Student: The target is a DUF4232 domain-containing protein from an unclassified Mycobacterium.

Target sequence: MKANVVSKGVAIAGLLLMAACTSEDATAMSEPPPQPHSYGCADPAAGGLTALGATLVVDITPSDSGIQVRYDVVNDGAAPVYVVQLLTHPAFSTNYSPQNYLLTPGADGVVEVAKREYWPPASCQLPLYAAPPLPALSVRLDPGQRVSETFTVQRPFEVRNPYGADAVRQLPALPDPANRLRFCVGVAATATQVSGVPFPTDHEYHRFRRGDQRFLCSDPTEIG

Starting minibinder: MKVEKFDDHKKIINQNPILLYYFNPDEVSAYIAKKEEDTFLLFVEEDEEGFTIYAWDLKEKEFFMWARFAEKDEEKAVNEFVKLLEKKLQ

Predicted structure:
Amino acid sequence: MKANVVSKGVAIAGLLLMAACTSEDATAMSEPPPQPHSYGCADPAAGGLTALGATLVVDITPSDSGIQVRYDVVNDGAAPVYVVQLLTHPAFSTNYSPQNYLLTPGADGVVEVAKREYWPPASCQLPLYAAPPLPALSVRLDPGQRVSETFTVQRPFEVRNPYGADAVRQLPALPDPANRLRFCVGVAATATQVSGVPFPTDHEYHRFRRGDQRFLCSDPTEIG
Amino acid sequence: MKVEKFDDHKKIINQNPILLYYFNPDEVSAYIAKKEEDTFLLFVEEDEEGFTIYAWDLKEKEFFMWARFAEKDEEKAVNEFVKLLEKKLQ
């Protein structure tokens, strides 16, 4: 059983803001420390319905249990593309599932729901965690192939971020009320196959670097 | 703290399920940092914004700390990380 994230995330939070500030030794440095972005540790996805030859089709529908997201990614290009499919639940589990998602403040007051690699901007200079988060896992789509998924976003909305309390504290608040939702999925042209525990073995899975990630994003949908 | 480049990191990652769980051995560089009884392996990943650095405690076989930097010079980022690491050890 994985230990609850609360102990690790909370323990790191108090230090982190001060460690970066205390590195300002004027006599030893040629450059000041990096400055935070205007939106703190947020890393909103930016993208349209196509990238790297892949196309996203999304249907977002309210349901009794929350908000249903149904999507397809189709490789309409001439080269393989790697599409994020599996995440772990950031707070509670190391188990990968296509039902897990990230939920963060998006651009323009939209709630972003995503399956992607999520890294805080480098301007988040504080040590955030004792351990790095688990990578997002992607599947390879050869030309003409597709992946289809359905999952449900639960209400009430709570931030789901792989970096825990320190990163959440540095994010802008979710919109209140949260009336607009957008779905994004990470894609890349290159990736590295993963194997061994704890990765699933039912398919060949890959991870890719955040810098190689591009985004497929739906237009915002009014939810309510 | 004494810090130097460490060239055997790929072997260490490939033989350690926890490290292989987090890293692609071909996409990280490494340094070793020593102070008294403490020895850390520092894994360094580069992206378009800078560097992410992870301290792995070799004795306890667990991560101790990690941080991101918007620095373009790897050695400068490692030096800043080591300052943070030294403060946490105090």

Tutor: Every structure and every effect on binding discussed here is computed, not measured.

Student: The first step edits the binder's asparagine 24 to aspartate and aspartate 26 to glutamate, both in a loop, and methionine 65 to glycine in strand 5. The start has no reliable pose to read contacts from. What happens?

Tutor: The result is a better predicted binder and becomes the reference, the design that edits build on. Asp24 hydrogen-bonds to target Thr192, Glu26 makes no lasting contact, and Gly65 pairs backbone to backbone with target Ala130. Removing a side chain may let the strand approach, though no edit is isolated.

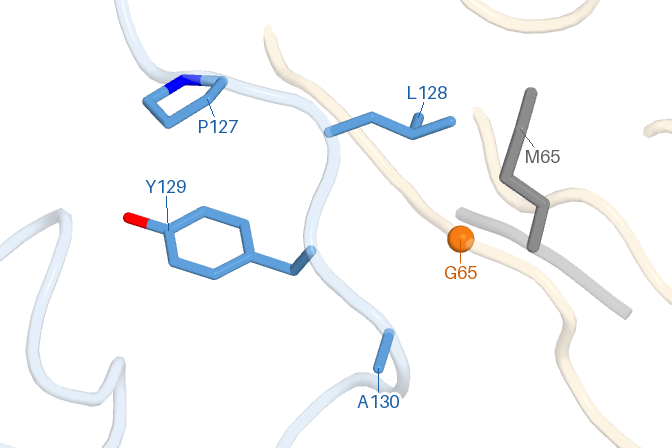
Methionine 65 to glycine, with the old residue gray, the new one orange and target Pro127 through Ala130 blue. In every panel, a dashed line is a polar contact in that particular model; the text goes by what most predictions agree on, which may be fewer bonds.

Student: What about tyrosine 54 to lysine in strand 4? The tyrosine rests against target Trp119 and Pro132.

Tutor: The ranking hardly moves, so the reference stays. Lys54 keeps only the Pro132 contact, suggesting that a ring is dispensable here.

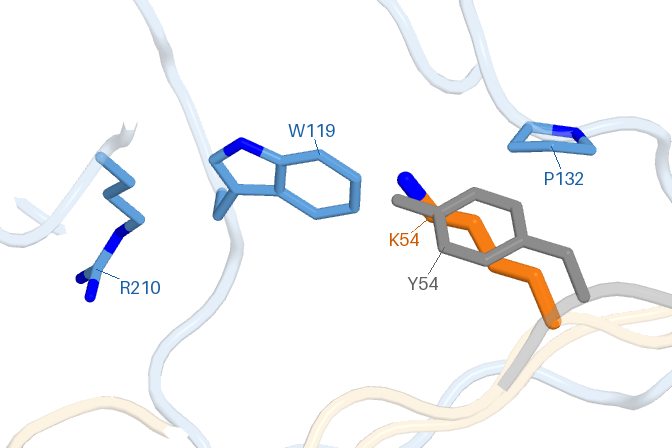
Tyrosine 54 to lysine, with target Trp119, Pro132 and Arg210.

Student: Next come threonine 52 to serine in strand 4 and leucine 85 to methionine in helix 3. The threonine meets target Trp119, and the leucine grazes target Leu128.

Tutor: There is no predicted gain or loss, and neither edit is kept. Both contacts persist, probably because each replacement resembles the original.

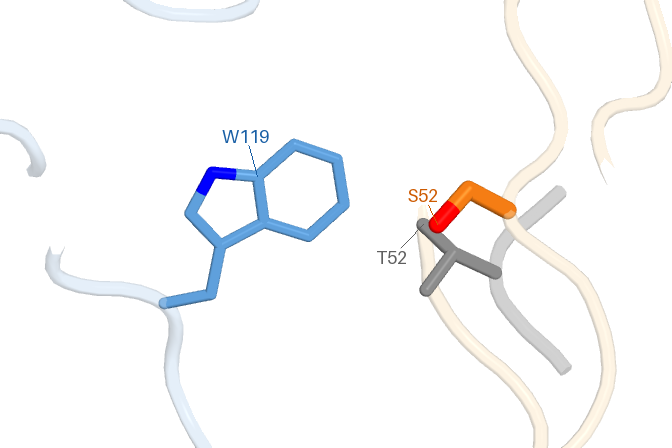
Threonine 52 to serine, beside target Trp119.

Student: And glutamate 46 to lysine in strand 3, with glutamate 62 to aspartate in strand 5? Glu46 brushes target Arg209, while Glu62 has no regular partner.

Tutor: This ranks level with the reference, which stands. Lys46 hydrogen-bonds to target Arg209 through backbone, and Asp62 stays unengaged. A backbone contact may explain why reversing the charge matters so little.

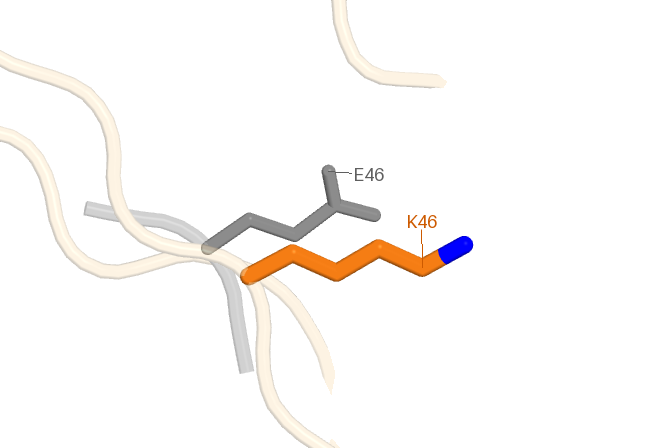
Glutamate 46 to lysine, with no target residue near enough to draw.

Student: In helix 2, isoleucine 18 goes to threonine and tyrosine 22 to glutamine. Ile18 touches target Lys8. Tyr22 lies along target Pro132 through Pro135 and hydrogen-bonds to the Pro132 backbone.

Tutor: The ranking is about the same, so the reference holds. The pose shifts and Thr18 disengages, while Gln22 touches target Pro132 and makes a backbone hydrogen bond to target Arg207. That bond might offset the lost packing.

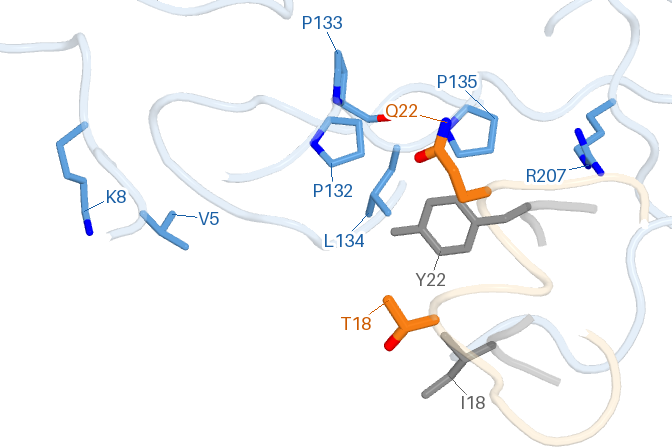
Tyrosine 22 to glutamine and isoleucine 18 to threonine, with target Lys8, Pro132 through Pro135 and Arg207.

Student: Strand 5 takes phenylalanine 63 to glutamate and tryptophan 66 to isoleucine. Phe63 sits on target Pro132. Trp66 contacts target Trp119, Tyr129, Ala131 through Pro133 and Tyr163, with hydrogen bonds to the Tyr129 and Ala131 backbones.

Tutor: That is a large predicted loss, leaving no reliable pose, and both edits are dropped. A charge against a nonpolar patch, the loss of two rings, or both could be responsible.

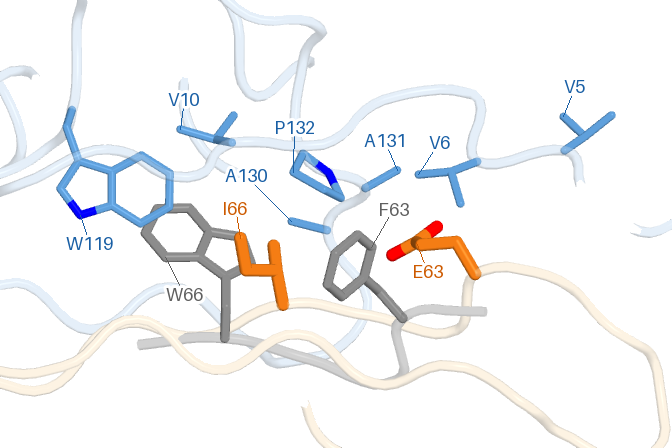
Tryptophan 66 to isoleucine and phenylalanine 63 to glutamate, with target Trp119 and Ala130 through Pro132.

Student: How does tyrosine 21 to phenylalanine fare? This helix 2 residue lies against target Pro135, Val194 and Gly196 through Pro198. It hydrogen-bonds to the Gly196 backbone and has a backbone bond to target Arg207.

Tutor: It ranks better and becomes the reference. Phe21 gives up Gly196 but adds target Tyr96, Leu134 and Leu137, while binder Tyr54 leaves target Trp119. Without its hydroxyl, the ring seems to settle more fully into a largely hydrophobic pocket.

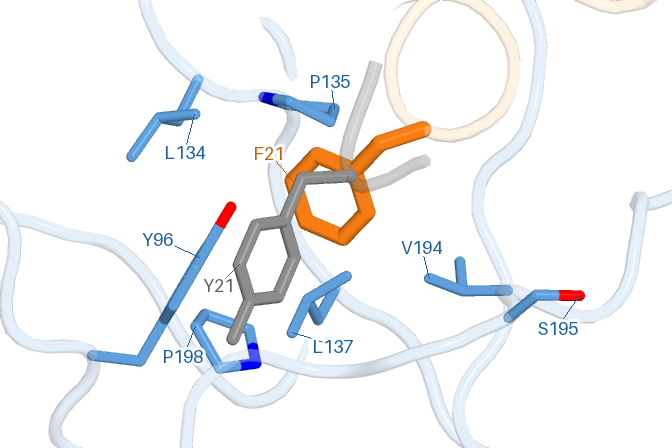
Tyrosine 21 to phenylalanine, among target Tyr96, Leu134, Pro135, Leu137, Val194 and Pro198.

Student: Now take leucine 20 to serine in helix 2, with tryptophan 66 to methionine. Leu20 skims target Arg207. Trp66 still covers target Tyr129, Ala131 through Pro133 and Tyr163.

Tutor: The pair brings a predicted gain and is carried forward. Ser20 grazes target Ser195. Met66 keeps the backbone pairing with target Tyr129 and touches Pro132 and Tyr163, and binder Glu49 gains packing against target Ala122. A flexible nonpolar chain apparently suffices at 66, though either edit could supply the gain.

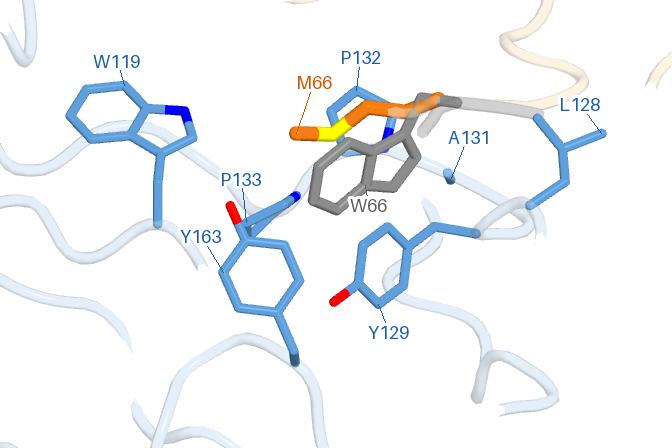
Tryptophan 66 to methionine, with target Tyr129, Ala131, Pro132, Pro133 and Tyr163.

Student: What of tyrosine 22 to proline, with glutamate 49 to glutamine in a loop? Tyr22 spans target Pro132 through Pro135, bonding to Pro132 and Arg207. Glu49 touches target Ala122 and hydrogen-bonds to its backbone.

Tutor: The design ranks far worse and is set aside, with no dependable pose. Proline may distort helix 2, but the glutamine could contribute too.

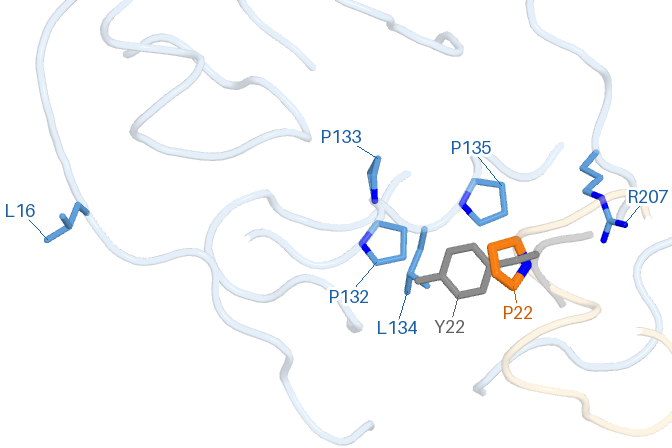
Tyrosine 22 to proline, with target Pro132 through Pro135 and Arg207.

Student: Then come aspartate 24 back to asparagine, glutamate 48 to aspartate in a loop, and leucine 85 to isoleucine. Asp24 touches and hydrogen-bonds to target Thr192. The other two only brush target Gly211 and Leu128, respectively.

Tutor: This is a better predicted binder and the new reference. Asn24 and Ile85 keep the same partners, Asp48 has none, and binder Glu49 loses its packing against target Ala122. These contacts don't explain the gain.

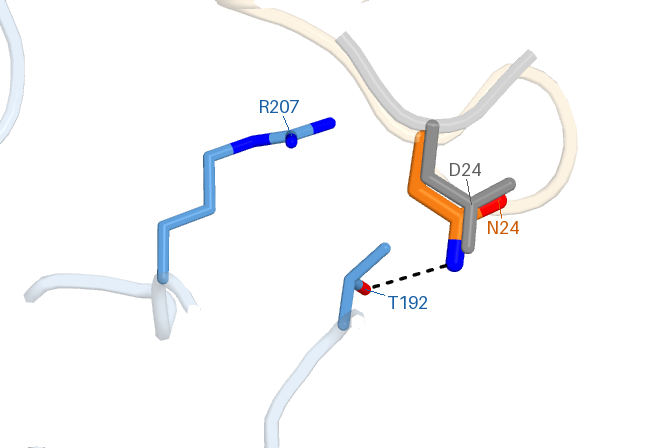
Aspartate 24 to asparagine, with target Thr192 and Arg207.

Student: What follows from aspartate 48 to tyrosine and tyrosine 54 to valine? Asp48 is unengaged, and Tyr54 touches target Pro132.

Tutor: A predicted gain, so both join the reference. Tyr48 lies against target Trp119 and Arg210 and hydrogen-bonds to the Trp119 backbone. Val54 still meets target Pro132, though binder Tyr22 loses its bond there. The new ring plausibly helps, but the valine's share is unknown.

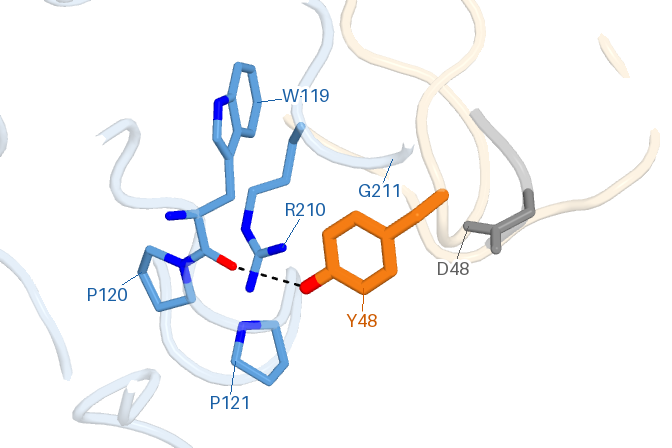
Aspartate 48 to tyrosine, with the old binder overlaid on the new pose near target Trp119 and Arg210.

Student: And threonine 52 to glutamate? The threonine now only grazes target Trp119.

Tutor: It is a far poorer predicted binder and is discarded. Glu52 presses against Trp119, but the pose shifts. Binder Tyr48 and Met66 lose their bonds to target Trp119 and Tyr129, and binder Arg68 leaves target Gln125. Since serine is tolerated earlier, extra length or charge is the likely problem.

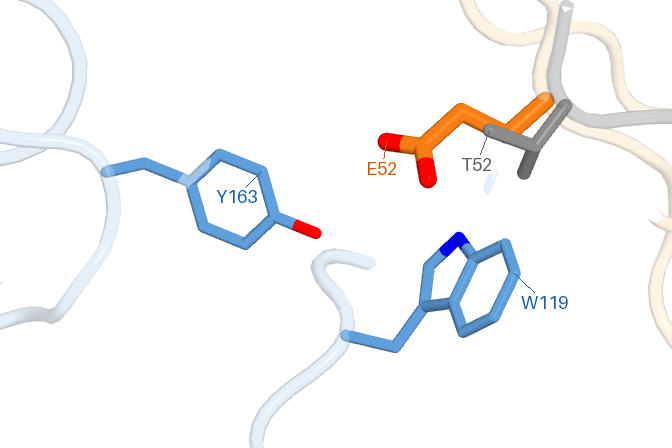
Threonine 52 to glutamate, with target Trp119 and Tyr163.

Student: How about glutamate 49 to alanine? Glu49 lies against target Pro121 and Ala122, bonding to the latter's backbone.

Tutor: The predicted loss is large, so glutamate stays. Ala49 scarcely reaches Ala122 and the pose shifts. Binder Ala70 now meets that target residue, but binder Tyr48 loses its hydrogen bond and Arg68 leaves target Gln125. Glutamate's reach and hydrogen bonding probably help position this loop.

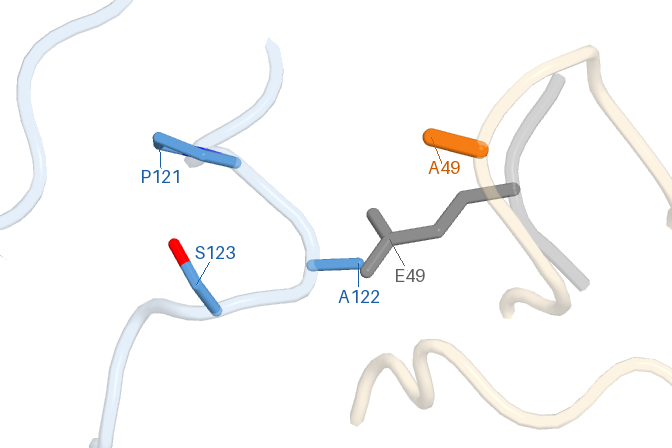
Glutamate 49 to alanine, with target Pro121, Ala122 and Ser123.

Student: This step combines tyrosine 22 to arginine, glutamate 27 to arginine in a loop, and phenylalanine 69 to serine in strand 5. On the target, Tyr22 covers Pro132, Leu134 and Pro135, Glu27 meets Arg209, and Phe69 skims Ala122.

Tutor: It ranks far worse, and nothing is kept. Arg22 retains only Leu134 and adds a backbone bond to target Arg207, Ser69 is unengaged, and Arg27 puts positive charge beside target Arg209. Binder Tyr48, Glu49 and Arg68 each lose a contact. Repulsion and reduced packing may both matter.

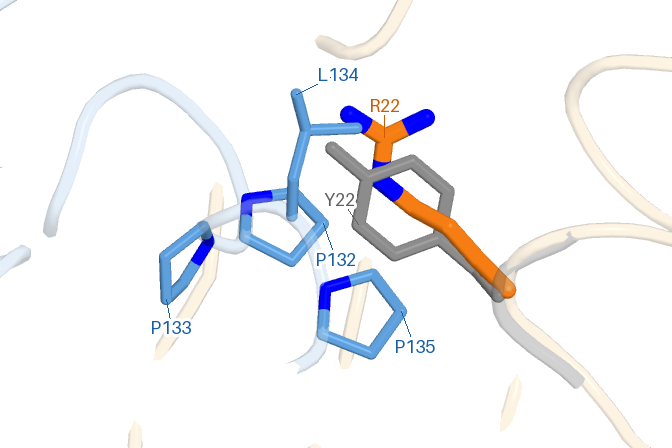
Tyrosine 22 to arginine, with target Pro132 through Pro135.

Student: What does alanine 67 to serine do? This strand 5 residue lightly touches target Pro127 and Leu128.

Tutor: It causes a large predicted loss, and the reference stands. Ser67 has no steady partner. Binder Glu49 trades target Pro121 and its Ala122 bond for a salt bridge with target Arg210, and binder Tyr48 loses its hydrogen bond. A hydroxyl may suit this nonpolar spot poorly, though such light contacts hardly explain the size.

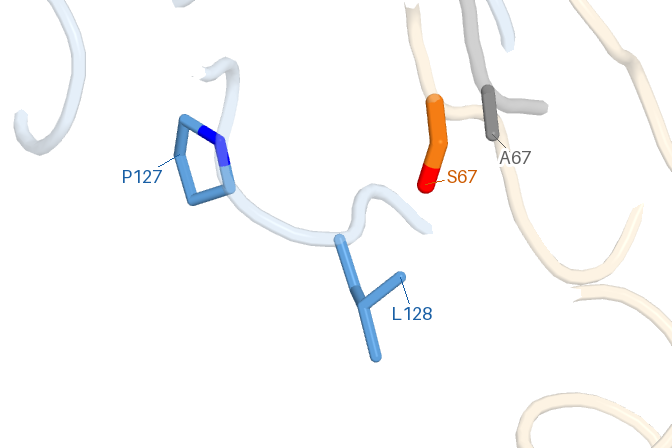
Alanine 67 to serine, with target Pro127 and Leu128.

Student: Consider phenylalanine 63 to isoleucine, with alanine 70 to glutamine in a loop. Phe63 rests on target Ala131 and Pro132, and Ala70 brushes target Ala122.

Tutor: The pair ranks far worse and is dropped. Ile63 keeps both partners and Gln70 settles against Ala122, but binder Leu84 leaves target Leu128. A branched chain may fit less well than a flat ring, or glutamine may crowd the loop.

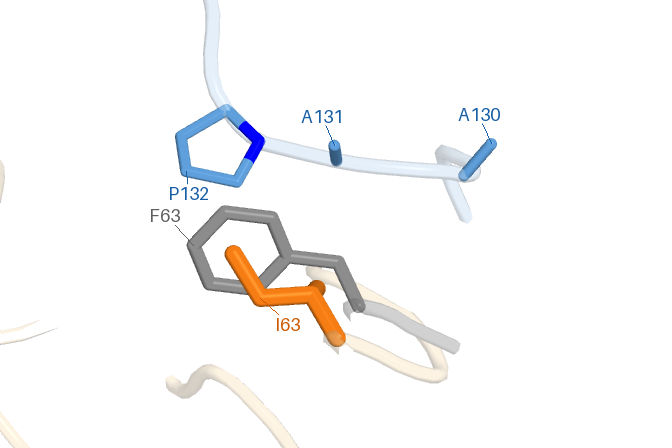
Phenylalanine 63 to isoleucine, with target Ala130 through Pro132.

Student: And tyrosine 22 to phenylalanine alone, where the ring covers target Pro132, Leu134 and Pro135?

Tutor: That gives a poorer predicted binder, so tyrosine remains. Phe22 touches the same residues, but the pose shifts and binder Tyr48 loses its bond to target Trp119. A polar tip may help, which would fit glutamine's earlier tolerance, though Tyr22 shows no hydrogen bond to the target in this reference.

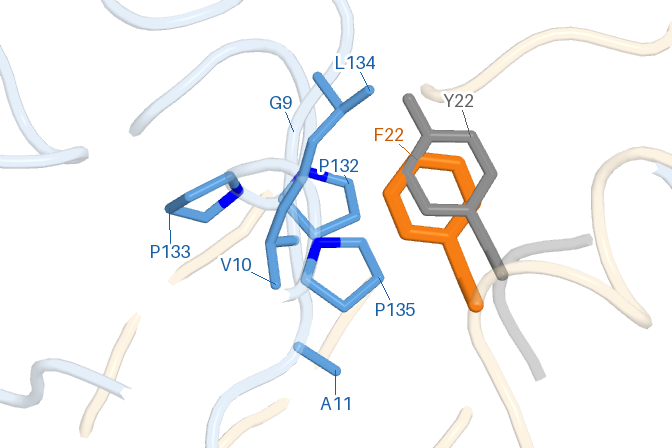
Tyrosine 22 to phenylalanine, with target Pro132 through Pro135.

Student: What about tyrosine 22 to arginine, with arginine 68 to phenylalanine in strand 5 and leucine 84 to asparagine in helix 3? Tyr22 sits as before. Arg68 contacts target Trp119, Ala122 and Gln125 and bonds to the Pro120 backbone, while Leu84 meets target Leu128.

Tutor: This is a large predicted loss, and the reference holds. In a shifted pose, Arg22 touches target Pro132 with a backbone bond to Arg207, Phe68 meets only Pro120, and Asn84 stays on Leu128. New bonds form to target Arg210, but binder Tyr48 and Glu49 lose their hydrogen bonds. Disturbing that cluster probably hurts, though no single edit can be blamed.

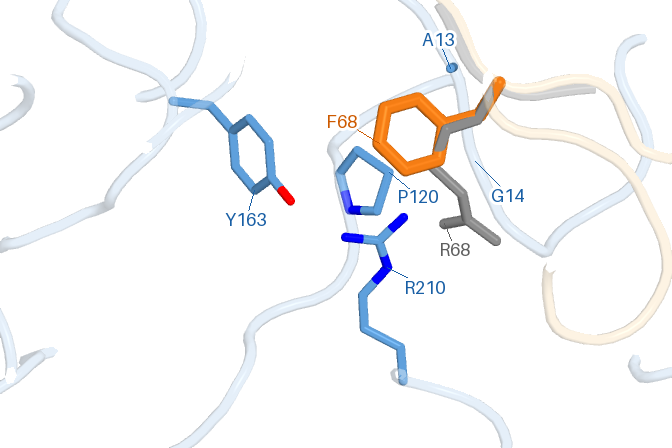
Arginine 68 to phenylalanine, with the old binder overlaid on the new pose near target Pro120, Tyr163 and Arg210.

Student: Which design is best overall?

Tutor: The reference from step eleven, a far better predicted binder than the start, with a confidently modelled interface. It carries Ser20, Phe21, Glu26, Tyr48, Val54, Gly65, Met66 and Ile85.

Final sequence: MKVEKFDDHKKIINQNPILSFYFNPEEVSAYIAKKEEDTFLLFVEEDYEGFTIVAWDLKEKEFFGMARFAEKDEEKAVNEFVKLIEKKLQ

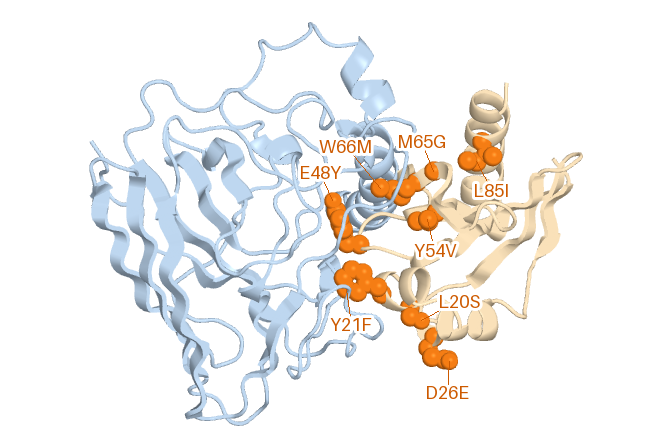
The final complex, with the target pale blue, the binder pale orange and side chains that differ from the start as orange spheres.

Student: So what does this target want from a binder?

Tutor: The predictions favor nonpolar cover for its proline-rich loop, together with hydrogen bonds to that loop's backbone. Binder Phe21 fills the pocket around target Leu134, Leu137 and Val194, and is the only gain traced to a single edit. Binder Tyr22, Val54, Phe63 and Met66 surround target Pro132, while Gly65 and Met66 pair with the backbone of target Ala130 and Tyr129.

Around target Trp119 through Gln125, they favor side chains that both pack and hydrogen-bond, namely binder Tyr48, Glu49 and Arg68. Elsewhere, binder Asn24 bonds to target Thr192, Glu27 and Glu46 meet target Arg209, and Leu84 and Lys88 cover target Leu128.

On the binder, they disfavor glutamate at 52, alanine at 49, serine at 67 and phenylalanine at 22. With less certainty, because the edits come in groups, they also argue against proline or arginine at 22, replacing Phe63 or Arg68, and positive charge at 27 beside target Arg209.